The target is a bacterial HicB-like antitoxin domain protein from a toxin-antitoxin system, and the sequence used here may cover just one domain. Its binding site spans several strands, the neighbouring loops and a helical face, and mixes nonpolar and acidic side chains.

Target sequence: MANYIAIVHKDTKSDFGVSFPDFPGCITAGINIDEAKDMAQEALALHIQGMFEDGESLPTPSKLEEIMADPDFADAAAYLVVDVPDAKPRTVRVNITVPEITLKQIDAAAKKRGMSRSSFLVHAAQNAIQSNQSDASI

Starting design, a 66-residue minibinder: SINSLKDMKDQLLRYVDEGDVDAVKEIFREIRLYLKRNSGEFDSNLELMEIYGFIRRQYVAFLAQQ

Folding the sequences together gives this model.
């Protein structure tokens, strides 16, 4: 499994900016380091999806030592190790009808795990698909 | 330049307001390619990182709502 190094950029008053030395133009930002990490993951995934749609392949990951030694990146406030996400289907908005009591149970369970309603539902569905080993092939 | 990225952001936001899924996807792809071709300018500029972070979040949110 390959991973890539992200560079975190920070000024006194700025958000936490993120760039990827191995992916020119793959940039994002977060209001704190936790959000910057999450946004880096999402930004890389979306960038790679666009590369594949354009027929490009993944570059060889640069080593952290090489990035740290490069004067072009001397301004780095931090480095992140970001795993290559699997090629996932694009997110699609759907509307569903849910019994009121079931929705309350879903929201309570999501809150207990620190998840959004949407994240909890997707996670639960993925687990159910894997457990049943249902044939979702096409 | 930063002005070009801001123009493309405004274009994306107009297409989002119109609900034009194909136009939103097309302009987002153009933005990605523009950033790639101009990475020397963008990959060291915090303001540009913040602007594109906003664009990407608008794009992802729009697609999730479709």
């Amino acid at each position: 499994m390959a991973n890539y190094i992200a560079i975190v950029h920070k000024d006194t008053k700025s958000d936490f900016g993120v760039s990827f030395p191995d992916f020119p133009g793959c940039i994002t930002a977060g209001i704190n380091i936790d959000e910057a990490k999450d946004m880096a993951q999402e930004a890389l995934a979306l960038h790679i999806q666009g590369m594949f749609e354009d027929g490009e392949s993944l570059p060889t990951p640069s080593k952290l030592e090489e990035i740290m030694a490069d004067p072009d990146f001397a301004d780095a406030a931090a480095y992140l190790v970001v795993d290559v996400p699997d090629a996932k289907p694009r997110t699609v908005r759907v509307n569903i009808t849910v019994p009121e009591i079931t929705l309350k149970q879903i929201d309570a369970a999501a809150k207990k795990r620190g998840m959004s309603r949407s994240s909890f539902l997707v996670h639960a569905a993925q687990n159910a698909i894997q457990s049943n080993q249902s044939d979702a092939s096409i | 330049s930063i002005n070009s990225l801001k123009d493309m952001k405004d274009q994306l936001l107009r297409y989002v307001d119109e609900g034009d899924v194909d136009a939103v996807k097309e302009i987002f792809r153009e933005i990605r390619l523009y950033l790639k071709r101009n990475s020397g300018e963008f990959d060291s500029n915090l303001e540009l990182m913040e602007i594109y972070g906003f664009i990407r979040r608008q794009y992802v949110a729009f697609l999730a709502q479709q």

The binder met the target through its helices 2 and 3. All structures and effects on binding described here were computed, and none was measured at the bench. Each variant was built on the best design so far, called the template, and compared with it.

The first variant carried S39→D in helix 2, where the serine had rested against target P24. Predicted binding was diminished, and the swap was dropped. The aspartate kept that contact and formed a hydrogen bond to the backbone of target G25, while binder D43 lost its own bond there. Two nearby carboxylates may have competed for the same spot.

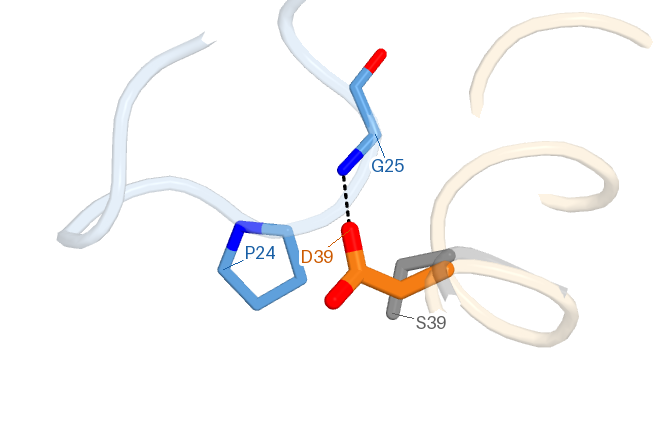
Binder S39→D near target P24 and G25, with the old side chain in gray, the new one in orange and target residues in blue. Dashes in these pictures mark polar contacts in a single prediction; the text follows the consensus of the predictions, so the two can differ.

Y52→M/L63→M changed two helix 3 residues: Y52 had lain against target I27, and L63 had made no lasting contact. The pair was predicted to be highly favorable for binding and entered the template. M52 still met target I27, and M63 stayed off the interface. Binder R56 traded its salt bridge with target E42 for a hydrogen bond to the backbone of target I27, binder V60 reached target E42, and binder F28 left target L46. A flexible methionine may have let the helix settle better than the bulky ring did, although neither swap was tested alone.

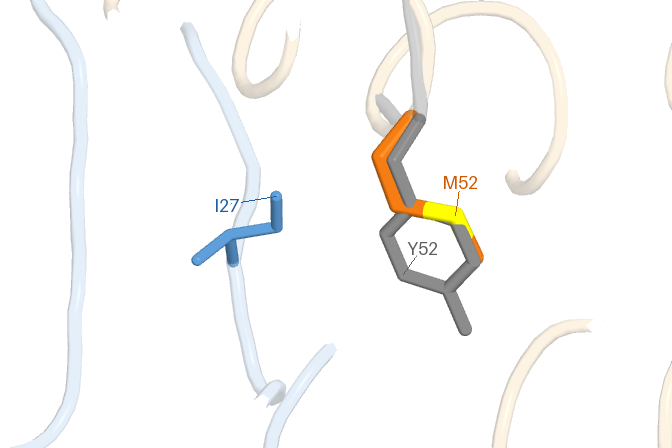
Binder Y52→M beside target I27.

M49→S/R56→T/V60→F also fell in helix 3. M49 had covered target H9, G17, V18 and I27. R56 had hydrogen-bonded to target I27 and T28 and leaned on target E42, A43 and L46, while V60 had touched target E42. When introduced together, the swaps had essentially no effect on modelled binding and were not kept. S49 only grazed the strands, T56 met target M39, and F60 brushed target E42. Binder F28 regained target L46, and binder R57 formed a salt bridge with target E35, so gains and losses may have cancelled.

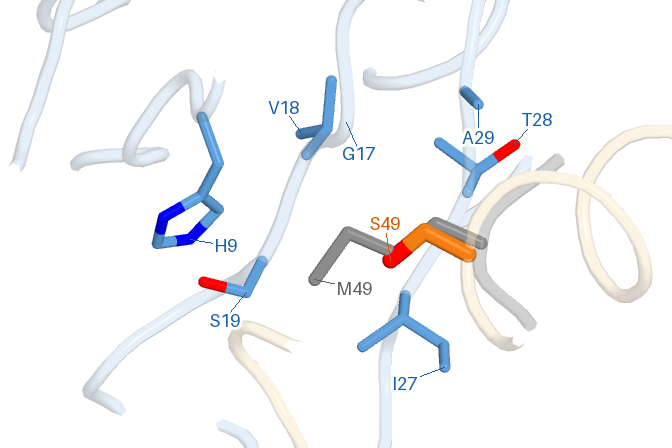
Binder M49→S among target H9, G17, V18, I27, T28 and A29.

M49→L replaced only the methionine lying across those target strands. With this swap, the computed verdict for binding was impairment, so M49 stayed. Leucine kept target H9, G17 and I27 but lost target V18. Its shorter, branched side chain probably followed this surface less closely.

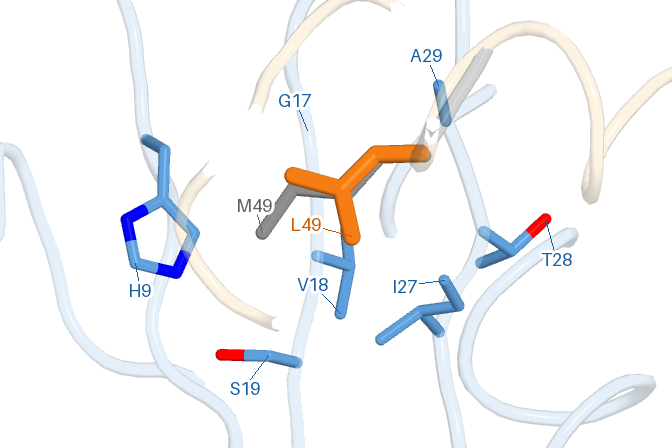
Binder M49→L facing target H9, G17, V18 and I27.

L33→Y altered a helix 2 residue that had only skimmed target D54. The variant was predicted to be a worse binder than the template and was set aside. The tyrosine lay against target D54 and hydrogen-bonded to it, and binder R57 paired with target E35. These added contacts did not explain the decline.

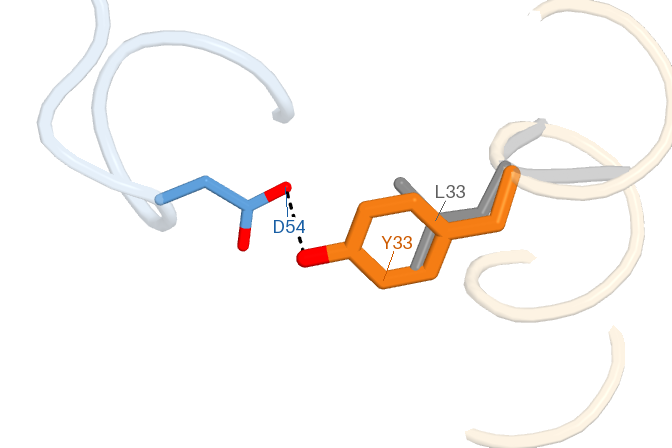
Binder L33→Y next to target D54.

K25→E/L48→V/M52→Y spanned both helices. K25 had made no persistent contact, L48 had grazed target I27, and M52 had sat against that same isoleucine. In the screen, the combination was predicted to weaken binding greatly and was discarded. The new residues made much the same contacts as the old ones, but binder R32 lost its hold on target H47 and G50. As in the starting design, binder F28 met target L46 and binder R56 paired with target E42. This suggested that Y52 brought back a less favorable seating, though the other swaps may have contributed.

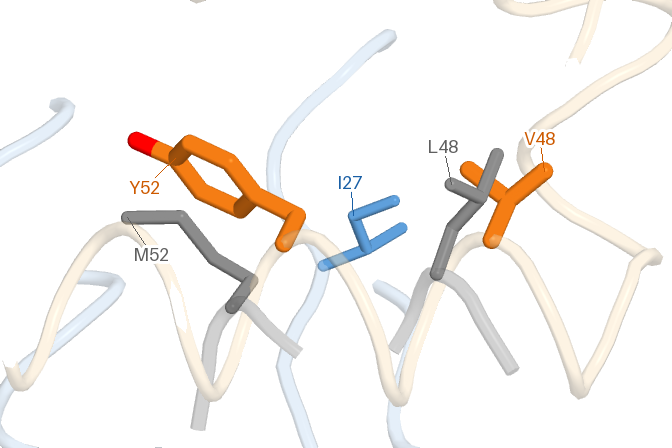
Binder L48→V/M52→Y around target I27.

S39→A/M52→R replaced the residues touching target P24 and I27, respectively. Predicted binding was sharply diminished, and the template stood. No reliable bound arrangement emerged, so new contacts could not be read. A charged arginine would plausibly suit the nonpolar target I27 poorly, but its effect was not separated from that of the alanine.

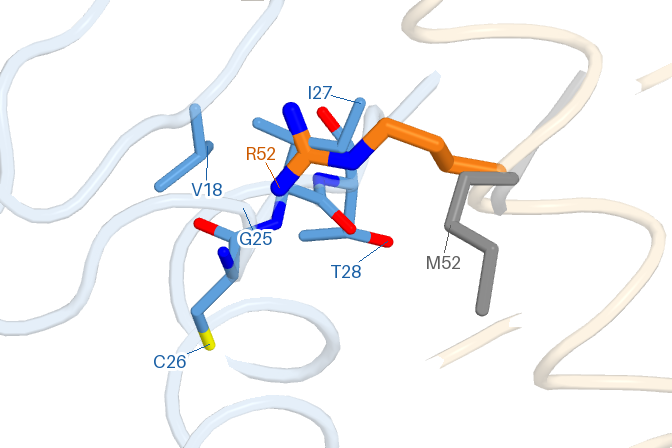
Binder M52→R overlaid on the template's pose, near target V18, G25, C26, I27 and T28.

R56→I exchanged the helix 3 arginine that had bonded to target I27 and T28 and lain along target E42, A43 and L46. The swap was computed to be favorable for binding and was carried forward. Isoleucine gave up the hydrogen bonds and nestled against target M39 and A43. Binder F28 returned to target L46, while binder E50 left target A29. A compact, uncharged side chain probably suited this partly nonpolar patch better than arginine, whose charge is costly to shield from water.

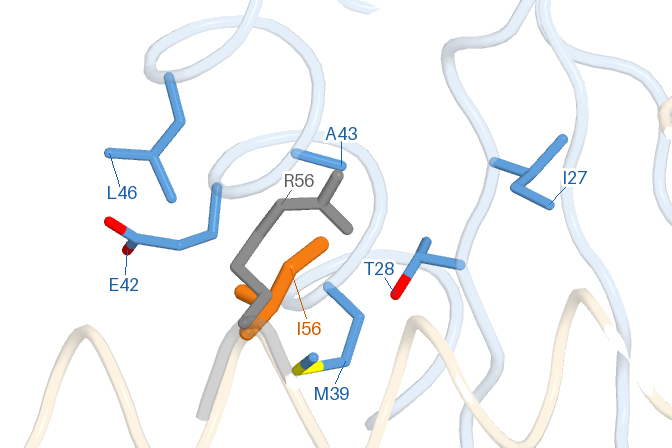
Binder R56→I among target I27, T28, M39, E42, A43 and L46.

R29→D/Y59→S changed a helix 2 arginine that had formed a salt bridge with target D54 and a helix 3 tyrosine that had leaned on target L46. Introduced into this binder, the pair severely impaired modelled binding and was rejected. The variant could not be placed on the target with confidence. Repulsion between binder D29 and target D54, loss of the aromatic ring, or both could have been responsible.

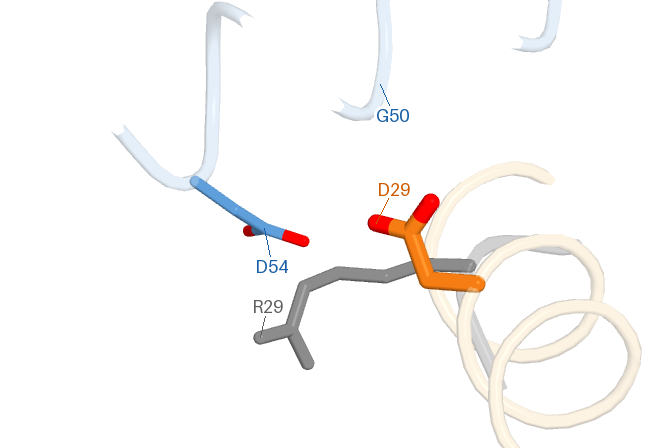
Binder R29→D overlaid on the template's pose, near target G50 and D54.

F42→M/D43→E lay at the end of helix 2, where F42 had brushed target I27 and D43 had hydrogen-bonded to the backbone of target G25. The predicted verdict was no real change, and the template was retained. M42 made no stable contact, and E43 lost the hydrogen bond and sat near the similarly charged target D72. Binder L46 picked up target K10. The bond to target G25 thus appeared dispensable in this setting.

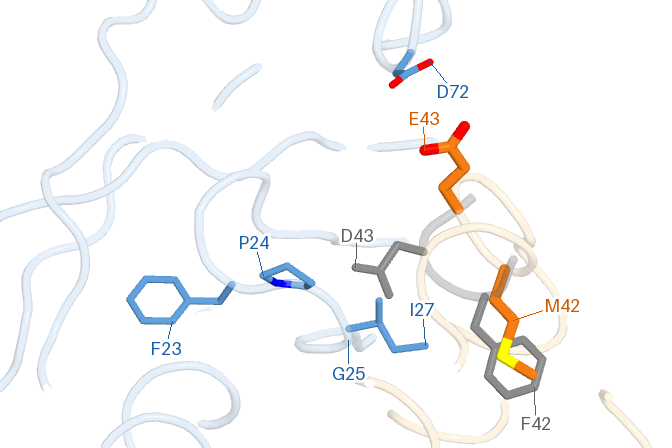
Binder F42→M/D43→E with target F23, P24, G25, I27 and D72.

In R32→V/L33→K/L46→P, binder R32 had lain over target H47 and G50, bonded to the glycine's backbone, and formed salt bridges with target D54 and E56. L33 had skimmed target D54, and binder L46, early in helix 3, had touched target H9, D11 and S14. The variant was predicted to be a far worse binder than the template and was dropped. It gave no trustworthy pose. Losing the arginine's network and putting proline into a helix were both plausible causes.

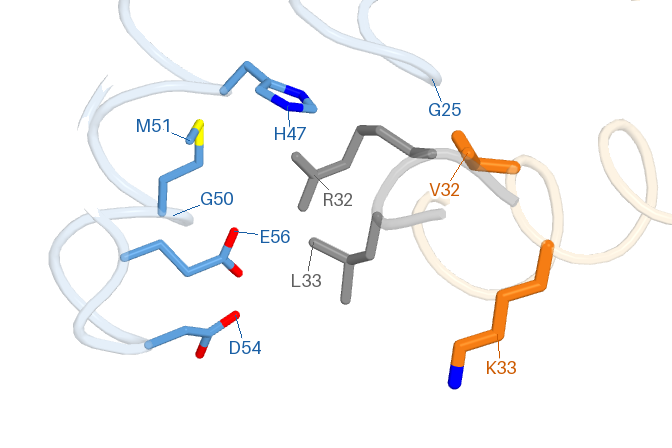
Binder R32→V/L33→K near target H47, G50, D54 and E56.

L46→N changed only the binder leucine beside target H9, D11 and S14. It was predicted to leave binding about unchanged and was not adopted. The asparagine touched and hydrogen-bonded to target S14, and binder D43 gained contact with target I27. This polar edge of the site seemed to accept a hydrogen bond in place of some nonpolar contact.

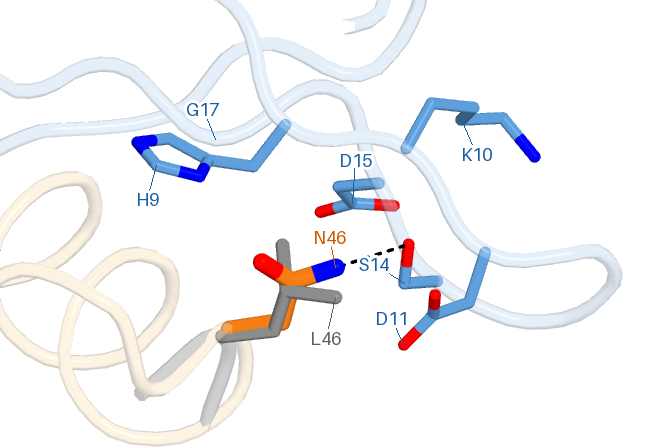
Binder L46→N beside target H9, K10, D11 and S14.

F28→R/Y59→A replaced two aromatic residues, one on each contacting helix, that had both rested on target L46. Modelled binding was diminished, so both rings stayed. R28 only grazed target L46 and Q49, and A59 made no lasting contact. Uncovering the target's leucine was the likely cost, though the share of each swap was unknown.

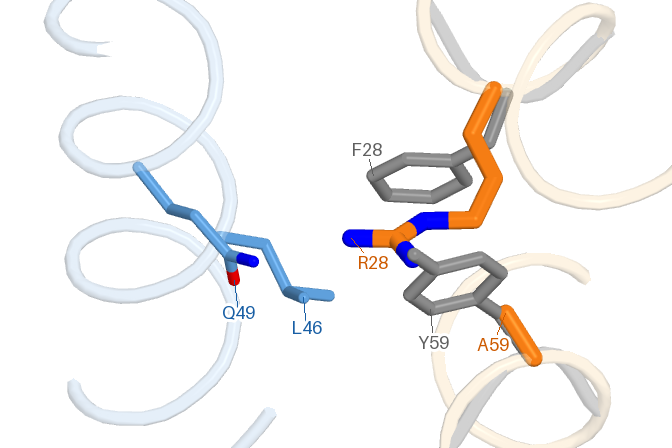
Binder F28→R/Y59→A near target L46 and Q49.

R32→V/L35→Y altered the helix 2 arginine that had engaged target H47, G50, D54 and E56, along with a leucine seated on target G25 and I27. The pair was predicted to be strongly unfavorable for binding and was not kept. No dependable complex was obtained. Valine could not have supplied the arginine's salt bridges, and tyrosine may have crowded the leucine's seat. Both variants containing R32→V fared badly, but neither isolated it.

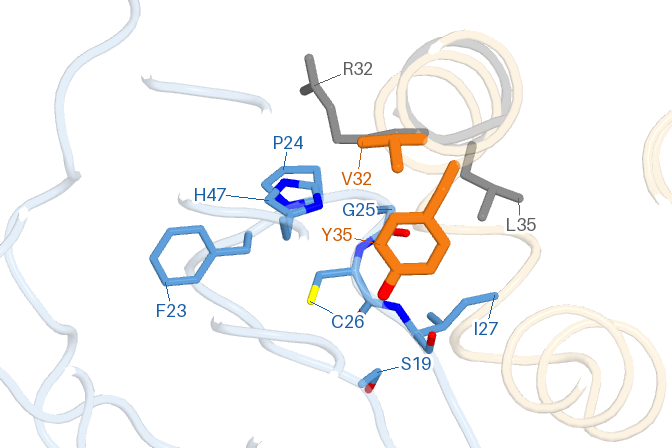
Binder R32→V/L35→Y overlaid on the template's pose, near target P24, G25, I27 and H47.

L46→M/L48→A/I56→Q ran along helix 3. Binder L46 had touched target H9, D11 and S14, L48 had brushed target I27, and I56 had sat on target M39 and A43. When introduced together, the swaps improved predicted binding, and the variant became the template. M46 spread over target H9, K10, S14 and G17, while A48 remained marginal. Q56 kept the isoleucine's contacts and added hydrogen bonds to target T28, E42 and the backbone of target M39. A neutral amide may have satisfied these polar groups without burying a charge, but the gain could be assigned only to the set.

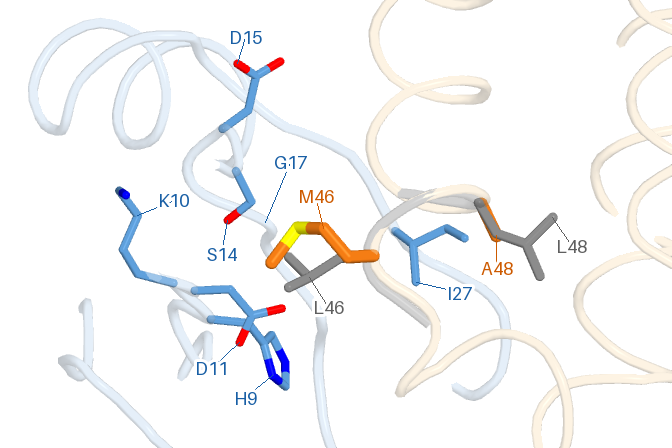
Binder L46→M/L48→A with target H9, K10, S14, G17 and I27.

R29→Y/L33→F changed two helix 2 residues facing target D54, which R29 had held in a salt bridge and L33 had scarcely reached. The computed verdict for binding was no appreciable change, and the template stood. Y29 lay against target D54 and hydrogen-bonded to it, F33 made no persistent contact, and binder R32 lost its salt bridge to that aspartate. The tyrosine's contacts may have offset the lost charge pairs.

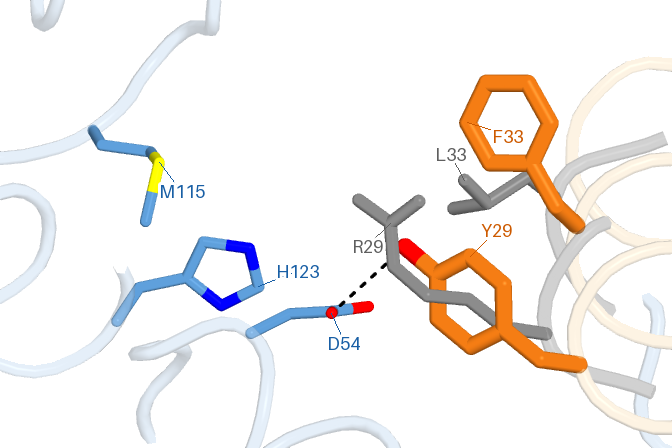
Binder R29→Y/L33→F with target D54, M115 and H123.

The best design overall carried L46→M/L48→A/Y52→M/R56→Q/L63→M relative to the start. It was predicted to bind far better than the starting design, with a confidently modelled interface.

Final sequence: SINSLKDMKDQLLRYVDEGDVDAVKEIFREIRLYLKRNSGEFDSNMEAMEIMGFIQRQYVAFMAQQ

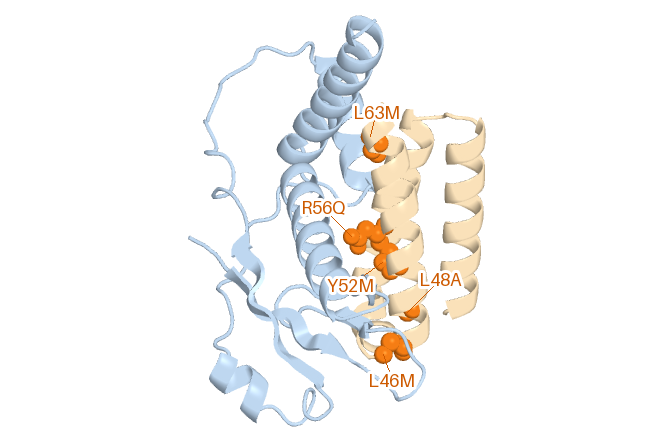
The whole final complex, with the target in pale blue, the binder in pale orange and side chains that differ from the start as orange spheres.

Taken together, the predictions favored a binder that covered the target's strands and adjoining loops, around H9, G17 and I27, with adaptable nonpolar side chains: binder L35, M46, M49 and M52. Methionine outperformed leucine at binder position 49, whereas position 46 tolerated asparagine. At binder position 56 they favored an uncharged residue against target M39 and A43, either isoleucine or, in the best combination, a hydrogen-bonding glutamine. The acidic target D54 and E56 were met by binder R29, R32 and K36, with tyrosine tolerated at 29 alongside F33, and binder R57 paired with target E35. Keeping the binder's aromatic F28 and Y59 near target L46 was also favored, although only F28 held a steady contact in the final complex.

The predictions argued against aspartate at binder position 39 and tyrosine at 33, even though each made a new hydrogen bond. On the less direct evidence of combined swaps, they also disfavored tyrosine or arginine at binder position 52, an acid at 29, proline at 46, tyrosine at 35 and the loss of R32.